Designing a minibinder for a TonB C-terminal domain protein

A phenylalanine stands out at this binding site, its aromatic ring set in a stretch of charged and polar residues. It belongs to the target, a TonB C-terminal domain-containing protein from a marine metagenome.

Target sequence: MLNVRKFSIIKTSLFFLVFIPSLIKPQQRSFKDDKGIYLACEKMPEIKGGLKTIASMIKYPPKAKKEKVQGMVYVQFIVDEKGKVSSEKVIRSLGAGCDEEALRVVSGLKIKPGYDKGVPVKVKMTLPFRFKL

Starting minibinder, 73 residues: ELTLQEFLFAQGMIRFAVKELSKIGSEKEALEYFKKKMKEKDEEERRLFFEFYREYPDFAGEEDKKIIDAYLQ

Backbone model:
Amino acid sequence: MLNVRKFSIIKTSLFFLVFIPSLIKPQQRSFKDDKGIYLACEKMPEIKGGLKTIASMIKYPPKAKKEKVQGMVYVQFIVDEKGKVSSEKVIRSLGAGCDEEALRVVSGLKIKPGYDKGVPVKVKMTLPFRFKL
Amino acid sequence: ELTLQEFLFAQGMIRFAVKELSKIGSEKEALEYFKKKMKEKDEEERRLFFEFYREYPDFAGEEDKKIIDAYLQ
């Protein structure tokens, strides 16, 4: 009797293994770097006011405006479990004061933390700042 | 057009892929790894990945761009 139940359970389990990958894809909902900081999670950090708020906060640097400098600045930073920003770094520079302006905007953002499995998590993210005249 | 959630999630996927690709010294091996990883994603995850890459290719390094562009051909 016990061996018959064990055999039936193995067959049923094997049958489920054949079909489960086609029904559910849970595996790629979060990604972490080598230090365990999330790169993506189930609910990403929320920036109050969204991308429109970021665009509205940019003040075109006078030097960049005069010299008609345009392009992208990328600022990487960490959002902690309380939504606090830290470790701000310019990873793509434009110069002419644009890097400093992008950093100023990041420091003023109001951000809700990211969540994974209902738990607030530390997230590393990068924002692009477009300077266009 | 990507929502902020889609944008940030796609960025995370690309950052992770770039980090994994950087560990592979052979372009042929890197391309095969990338093909495997893209096959593991569902259609929506692949769409987000490549919509993000198209708009923001500079999130990938030049060597990683070569792998991603080879996959797209």

All structures and binding outcomes here are computer predictions, not measurements.

The binder's first helix makes most of the starting interface, touching target residues that include F31, M44 and M125. Binder loop residues D58 and F59 meet target Y74. Each design changes one or two binder positions in the incumbent, the best design so far, and is compared with it.

What happens with Q to L at position 11, in the first helix?

Result: The design ranks worse and is dropped. The glutamine packs against target T126 and hydrogen bonds to its backbone, while leucine hardly reaches it and cannot make that bond. The binder also shifts, and its Q5 loses contact with target M44, suggesting that Q11 helps hold the helix in place.

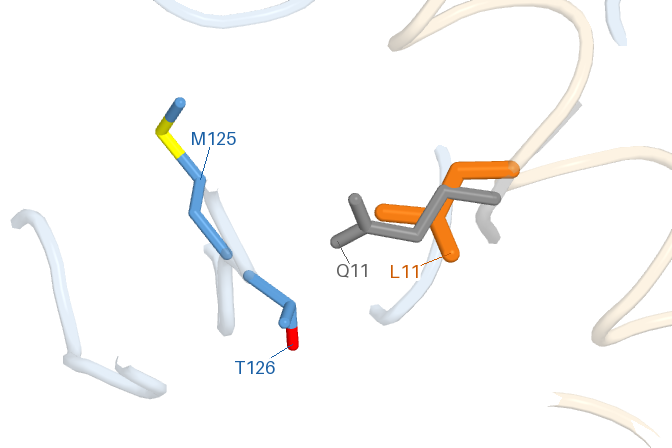
Q to L at position 11, with the old side chain gray, the new one orange, and target M125 and T126 blue. Only one of the repeated predictions is pictured each time, with dashes for its possible hydrogen bonds; the discussion ignores those that don't recur across predictions.

How does E to W at position 55, in the third helix, fare?

Result: It ranks far worse and is discarded. The glutamate forms a salt bridge with target R130, which a bulky, neutral tryptophan cannot reproduce. No reliable binding arrangement emerges, so lost charge and added bulk are both only possible causes.

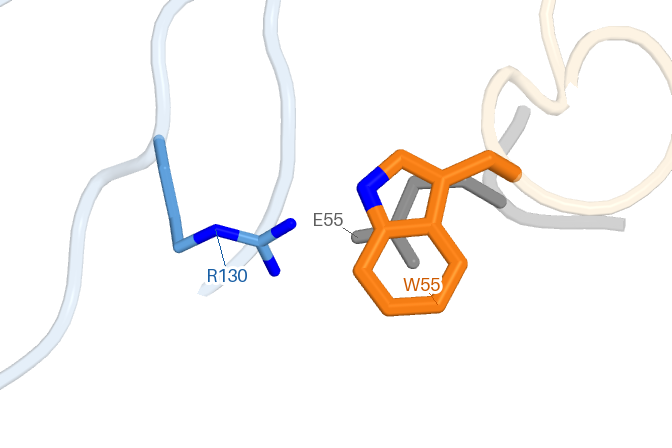
E to W at position 55, overlaid on the earlier pose beside target R130.

What does D to E at position 58, in a loop, do?

Result: The modelled interaction gets stronger, and this design becomes the incumbent. Aspartate lies against target Y74 and R92, forming a salt bridge with the arginine. Glutamate touches both and trades that bridge for a hydrogen bond to Y74, probably through its longer reach. Elsewhere, binder Q5 gains a bond to the backbone of target P45, and binder Y56 leaves target P128.

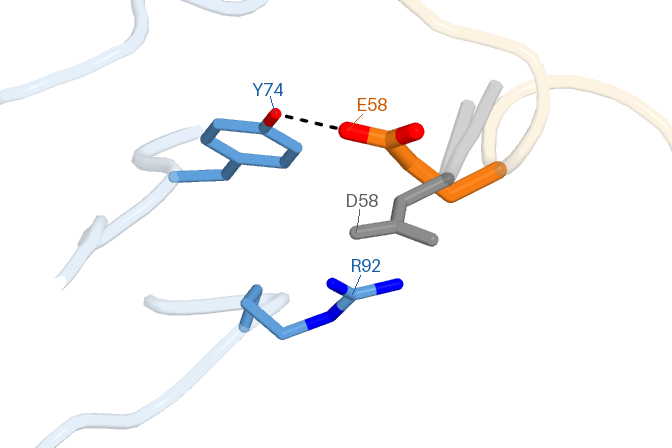
D to E at position 58, with target Y74 and R92.

What about Q to N at position 5 with F to A at position 16, both in the first helix?

Result: The pair ranks far worse, so the incumbent stays. Glutamine bonds to the backbone of target M44 and P45, and phenylalanine rests on target F31. The shorter replacements may fall short of these partners, but the complex is too uncertain to show it.

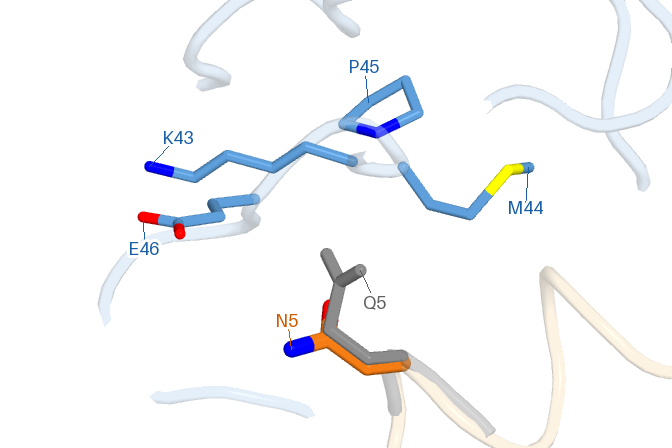
Q to N at position 5, overlaid on the earlier pose near target M44 and P45.

What follows from L to F at position 8, in the first helix, with D to Y at position 42, in a loop?

Result: The modelled interaction gets far weaker, and neither change is kept. Leucine sits against target M44 and M125, while aspartate only grazes target Q27. With both rings added, the binder cannot be placed reliably, and this design alone cannot say which is responsible.

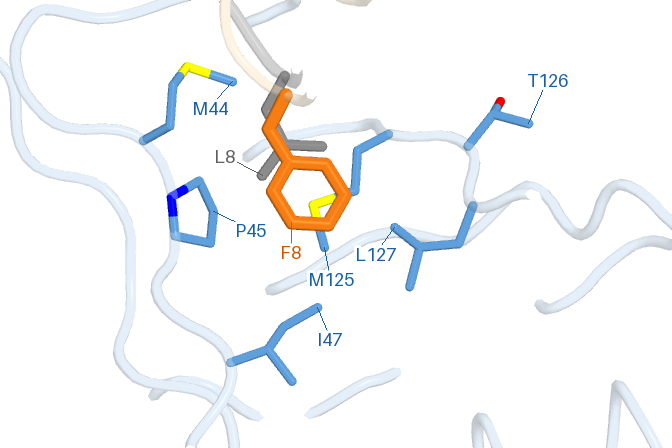
L to F at position 8, overlaid on the earlier pose near target M44, I47 and M125.

How do R to E at position 15, in the first helix, and K to A at position 41, in a loop, fare?

Result: They rank far worse and are dropped. Arginine's hydrogen bond to target T126 disappears, glutamate lies against target L39, and the binder shifts. Position 41 makes only marginal contact either way, so the charge reversal is the likelier cause, though it is not tested alone.

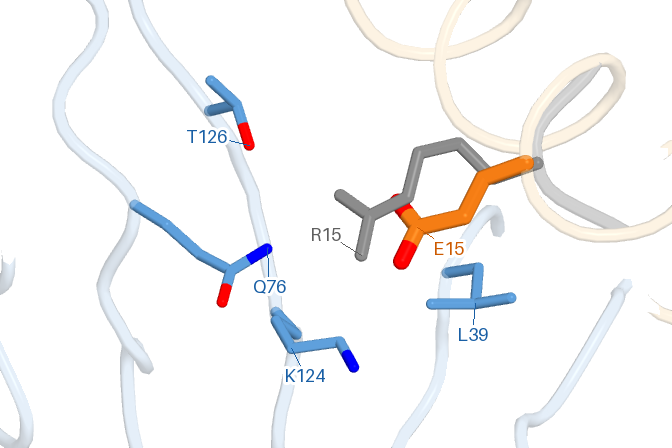
R to E at position 15, with target L39, Q76 and T126.

What happens with D to L at position 42 and E to M at position 58?

Result: This design ranks far worse and is set aside. Methionine still touches target Y74 but gives up the hydrogen bond and the contact with target R92. Leucine finds no lasting partner. Removing two acids may suit this arginine-bearing surface poorly.

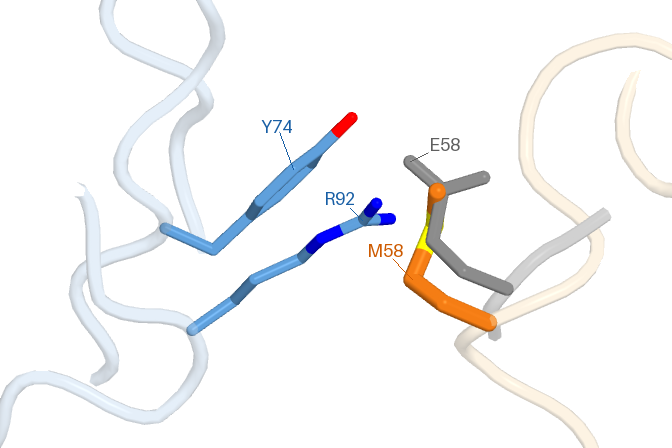
E to M at position 58, with target Y74 and R92.

What about Q to W at position 5 with F to W at position 9, a helical turn apart?

Result: The modelled interaction gets much weaker, and the incumbent stands. Glutamine bonds to the target backbone, while phenylalanine fits among target R29, F31, A40 and M44. Two tryptophans may crowd this area, although there is no dependable structure to confirm it.

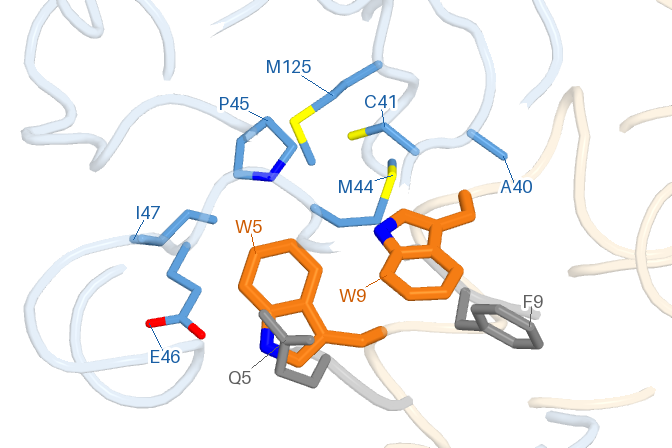
Q to W at position 5 and F to W at position 9, near target A40, M44 and P45.

What does K to M at position 19, in the first helix, do?

Result: The design ranks better and becomes the incumbent. Methionine keeps lysine's packing against target D33 and loses its salt bridge with target D34. The contacts do not explain the gain, though they suggest that this bridge is dispensable.

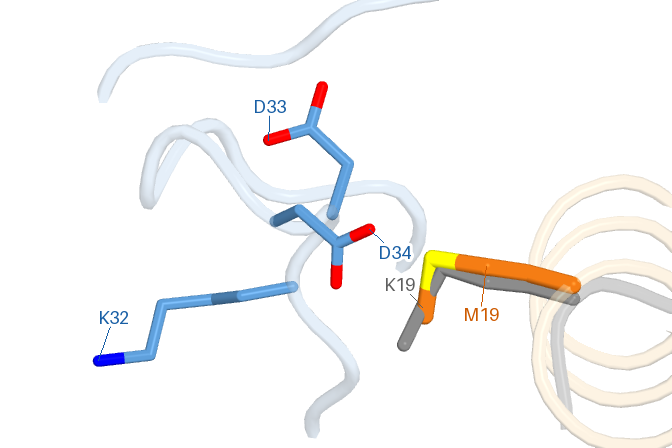
K to M at position 19, with target K32, D33 and D34.

How do Q to S at position 11 and M to I at position 13, both in the first helix, fare?

Result: They rank far worse and are discarded. Serine may be too short for glutamine's bond to the backbone of target T126, and branched isoleucine may fit target F31 less well than flexible methionine. No trustworthy pose is available to test either idea.

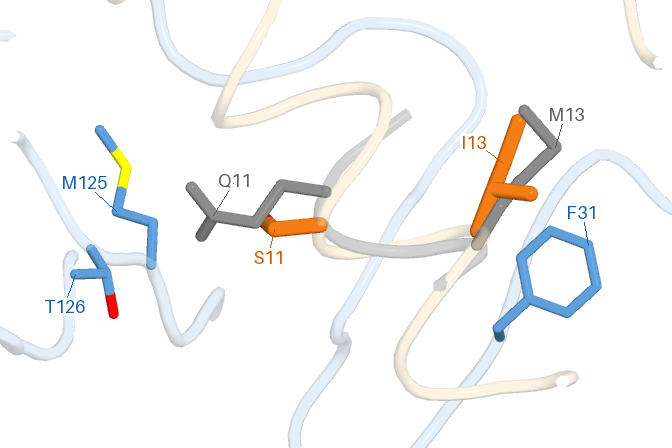
Q to S at position 11 and M to I at position 13, overlaid on the earlier pose near target F31 and T126.

What happens with L to F at position 8 alone?

Result: It ranks about the same, so leucine stays. The ring keeps the contacts with target M44 and M125 and adds target I47 and L127, while binder Q5 loses its bond to target P45. This tolerance points to the tyrosine at 42, or the combination, as the trouble in the earlier pairing.

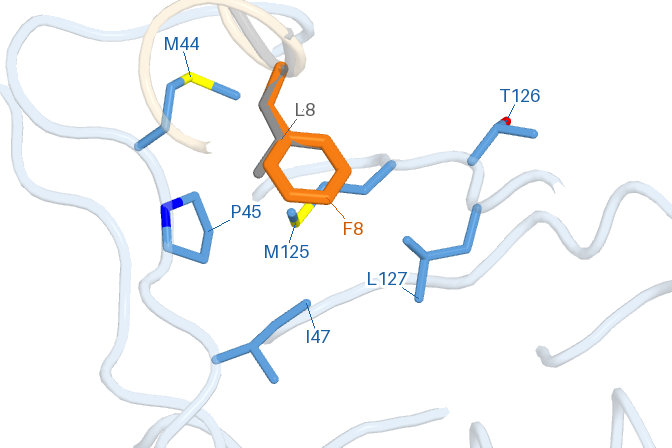
L to F at position 8, with target M44, I47, M125 and L127.

What follows from R to W at position 15 with E to K at position 45, in the third helix?

Result: The modelled interaction gets far weaker, and both are dropped. Arginine bonds to target T126, and glutamate pairs with target R29. Lysine could repel R29 and tryptophan could be too bulky, but the binder's placement is unresolved.

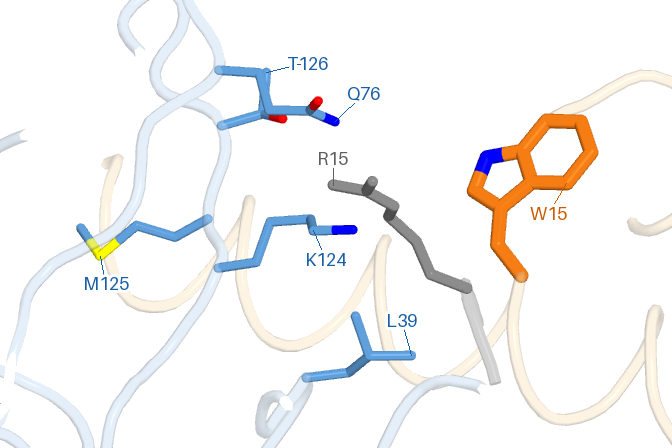
R to W at position 15, overlaid on the earlier pose near target L39, Q76 and T126.

What about M to F at position 19 with E to Q at position 40, in the second helix?

Result: The design ranks worse and is not kept. Packing at position 19 moves from target D33 to D34, and binder K23 loses its salt bridge with D34, perhaps disturbed by the ring. Position 40 loses only a faint contact with target Q27, but may also contribute.

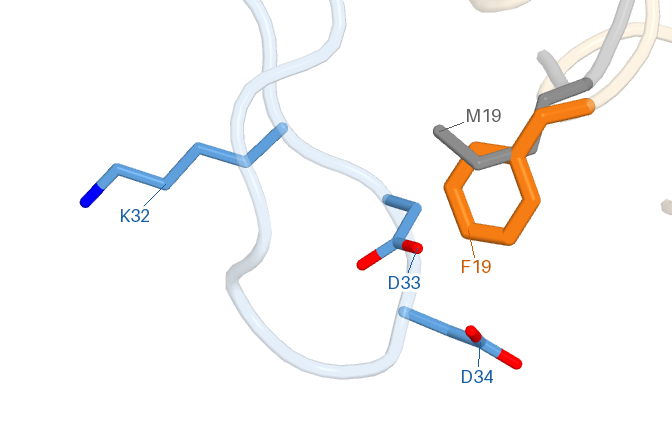
M to F at position 19, with target K32, D33 and D34.

How do F to Y at position 9 and R to K at position 15 fare?

Result: The modelled interaction gets stronger, and both enter the incumbent. Tyrosine keeps most of the ring's packing and adds a hydrogen bond to the backbone of target R29, a plausible benefit of its hydroxyl. Lysine preserves the bond to target T126 and also touches target L39.

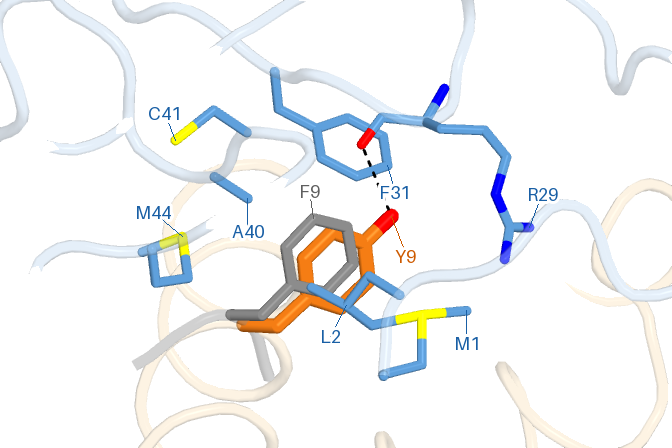
F to Y at position 9, with target R29, F31, A40 and M44.

What happens with F to Q at position 16 and D to Y at position 42?

Result: The pair ranks far worse and is discarded. Glutamine removes a ring that rests on target F31 and L39, while tyrosine adds bulk where aspartate has no stable contact. Either could explain why no convincing complex is predicted.

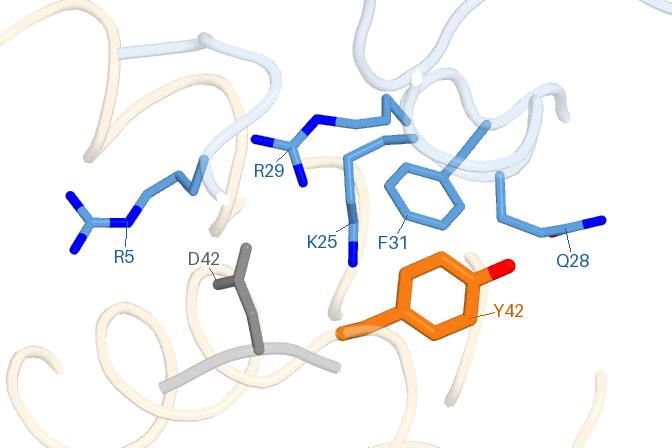
D to Y at position 42, overlaid on the earlier pose near target Q28, R29 and F31.

What does F to Y at position 16 do?

Result: The ranking is essentially unchanged, and phenylalanine stays. Both rings lie against target F31 and L39, and the added hydroxyl appears to offer nothing further.

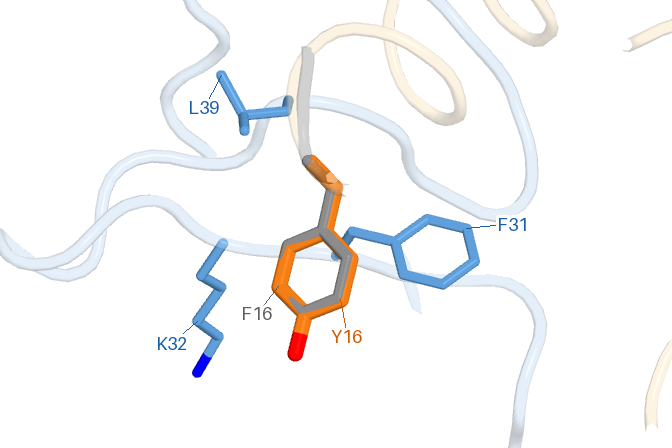
F to Y at position 16, with target F31, K32 and L39.

What about E to S at position 45 with E to N at position 58?

Result: The modelled interaction gets much weaker, so neither is kept. In the incumbent, these glutamates form salt bridges with target R29 and R92, respectively. Serine instead hydrogen bonds to target Q27 and R29, while asparagine bonds to R92 through its own backbone and loses target Y74. The lost charges, the lost Y74 contact or both may account for the drop.

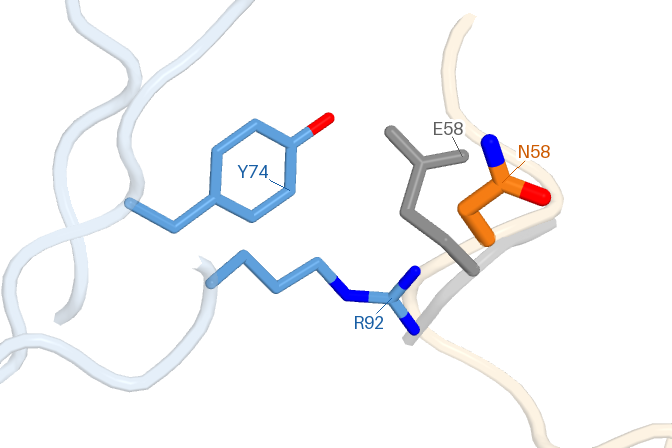
E to N at position 58, with target Y74 and R92.

What follows from K to L at position 41 with E to Q at position 45?

Result: The design ranks better and takes over as incumbent. Leucine settles against target F31, which lysine only brushes, and glutamine exchanges the salt bridge with target R29 for a bond to the backbone of target Q28. Nonpolar cover for the ring and the new bond could each help.

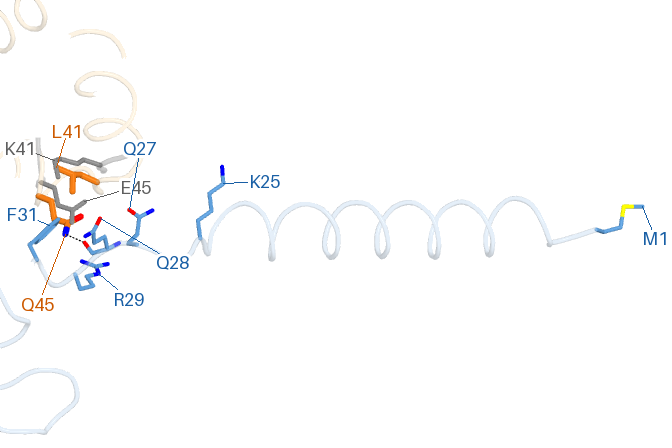
K to L at position 41 and E to Q at position 45, with target Q28, R29 and F31.

How does K to R at position 15 fare?

Result: It ranks about level, and lysine stays. Arginine loses the hydrogen bond and only skims target L39, Q76, I91 and T126. That bond therefore seems to matter little here, and the earlier paired gain probably owes more to the tyrosine at position 9.

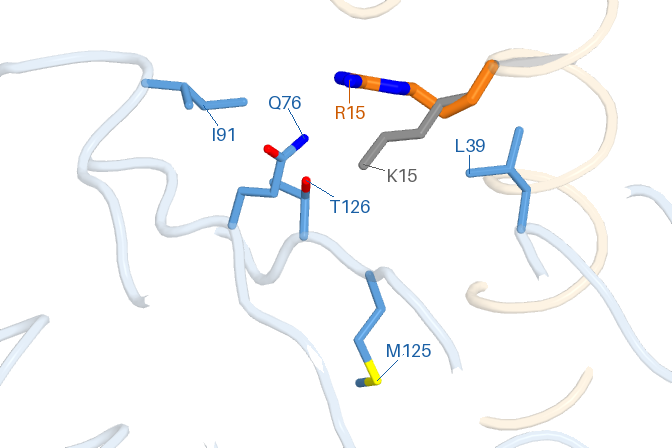
K to R at position 15, with target L39, Q76, I91 and T126.

The best design overall carries Y9, K15, M19, L41, Q45 and E58. It ranks far better than the start, and its interface is predicted with confidence.

Final sequence: ELTLQEFLYAQGMIKFAVMELSKIGSEKEALEYFKKKMKELDEEQRRLFFEFYREYPEFAGEEDKKIIDAYLQ

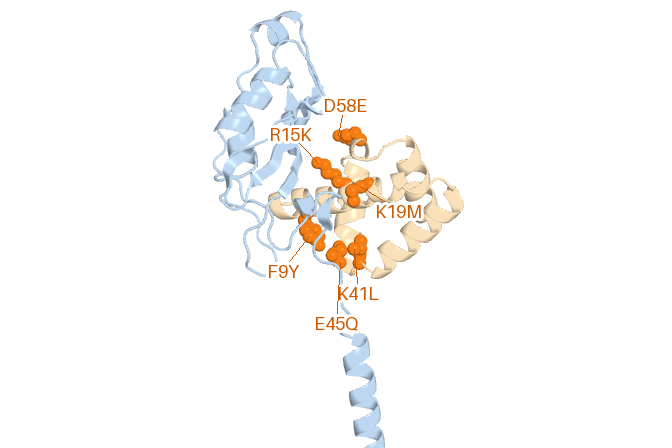
The final complex, with the target pale blue, the binder pale orange and side chains that differ from the start as orange spheres.

The predictions favor a first helix that combines nonpolar packing with hydrogen bonds to the target's backbone. Binder L4 covers target I47 and L51, binder F7 meets target P128, and leucine or phenylalanine at position 8 covers target M44 and M125. Binder Q5, Y9 and Q11 reach the backbone of target M44, R29 and T126, respectively. Around target F31, the favored binder residues are M13, L41 and either phenylalanine or tyrosine at position 16.

They also favor a positive side chain at position 15, methionine at 19, glutamine at 45 in company with L41, and glutamate at 58, which joins binder F59 against target Y74. They disfavor leucine at 11 and tryptophan at 55. On the less certain evidence of paired changes, they also argue against replacing Q5, removing the ring at 16, placing tyrosine at 42 or giving up the acid at 58.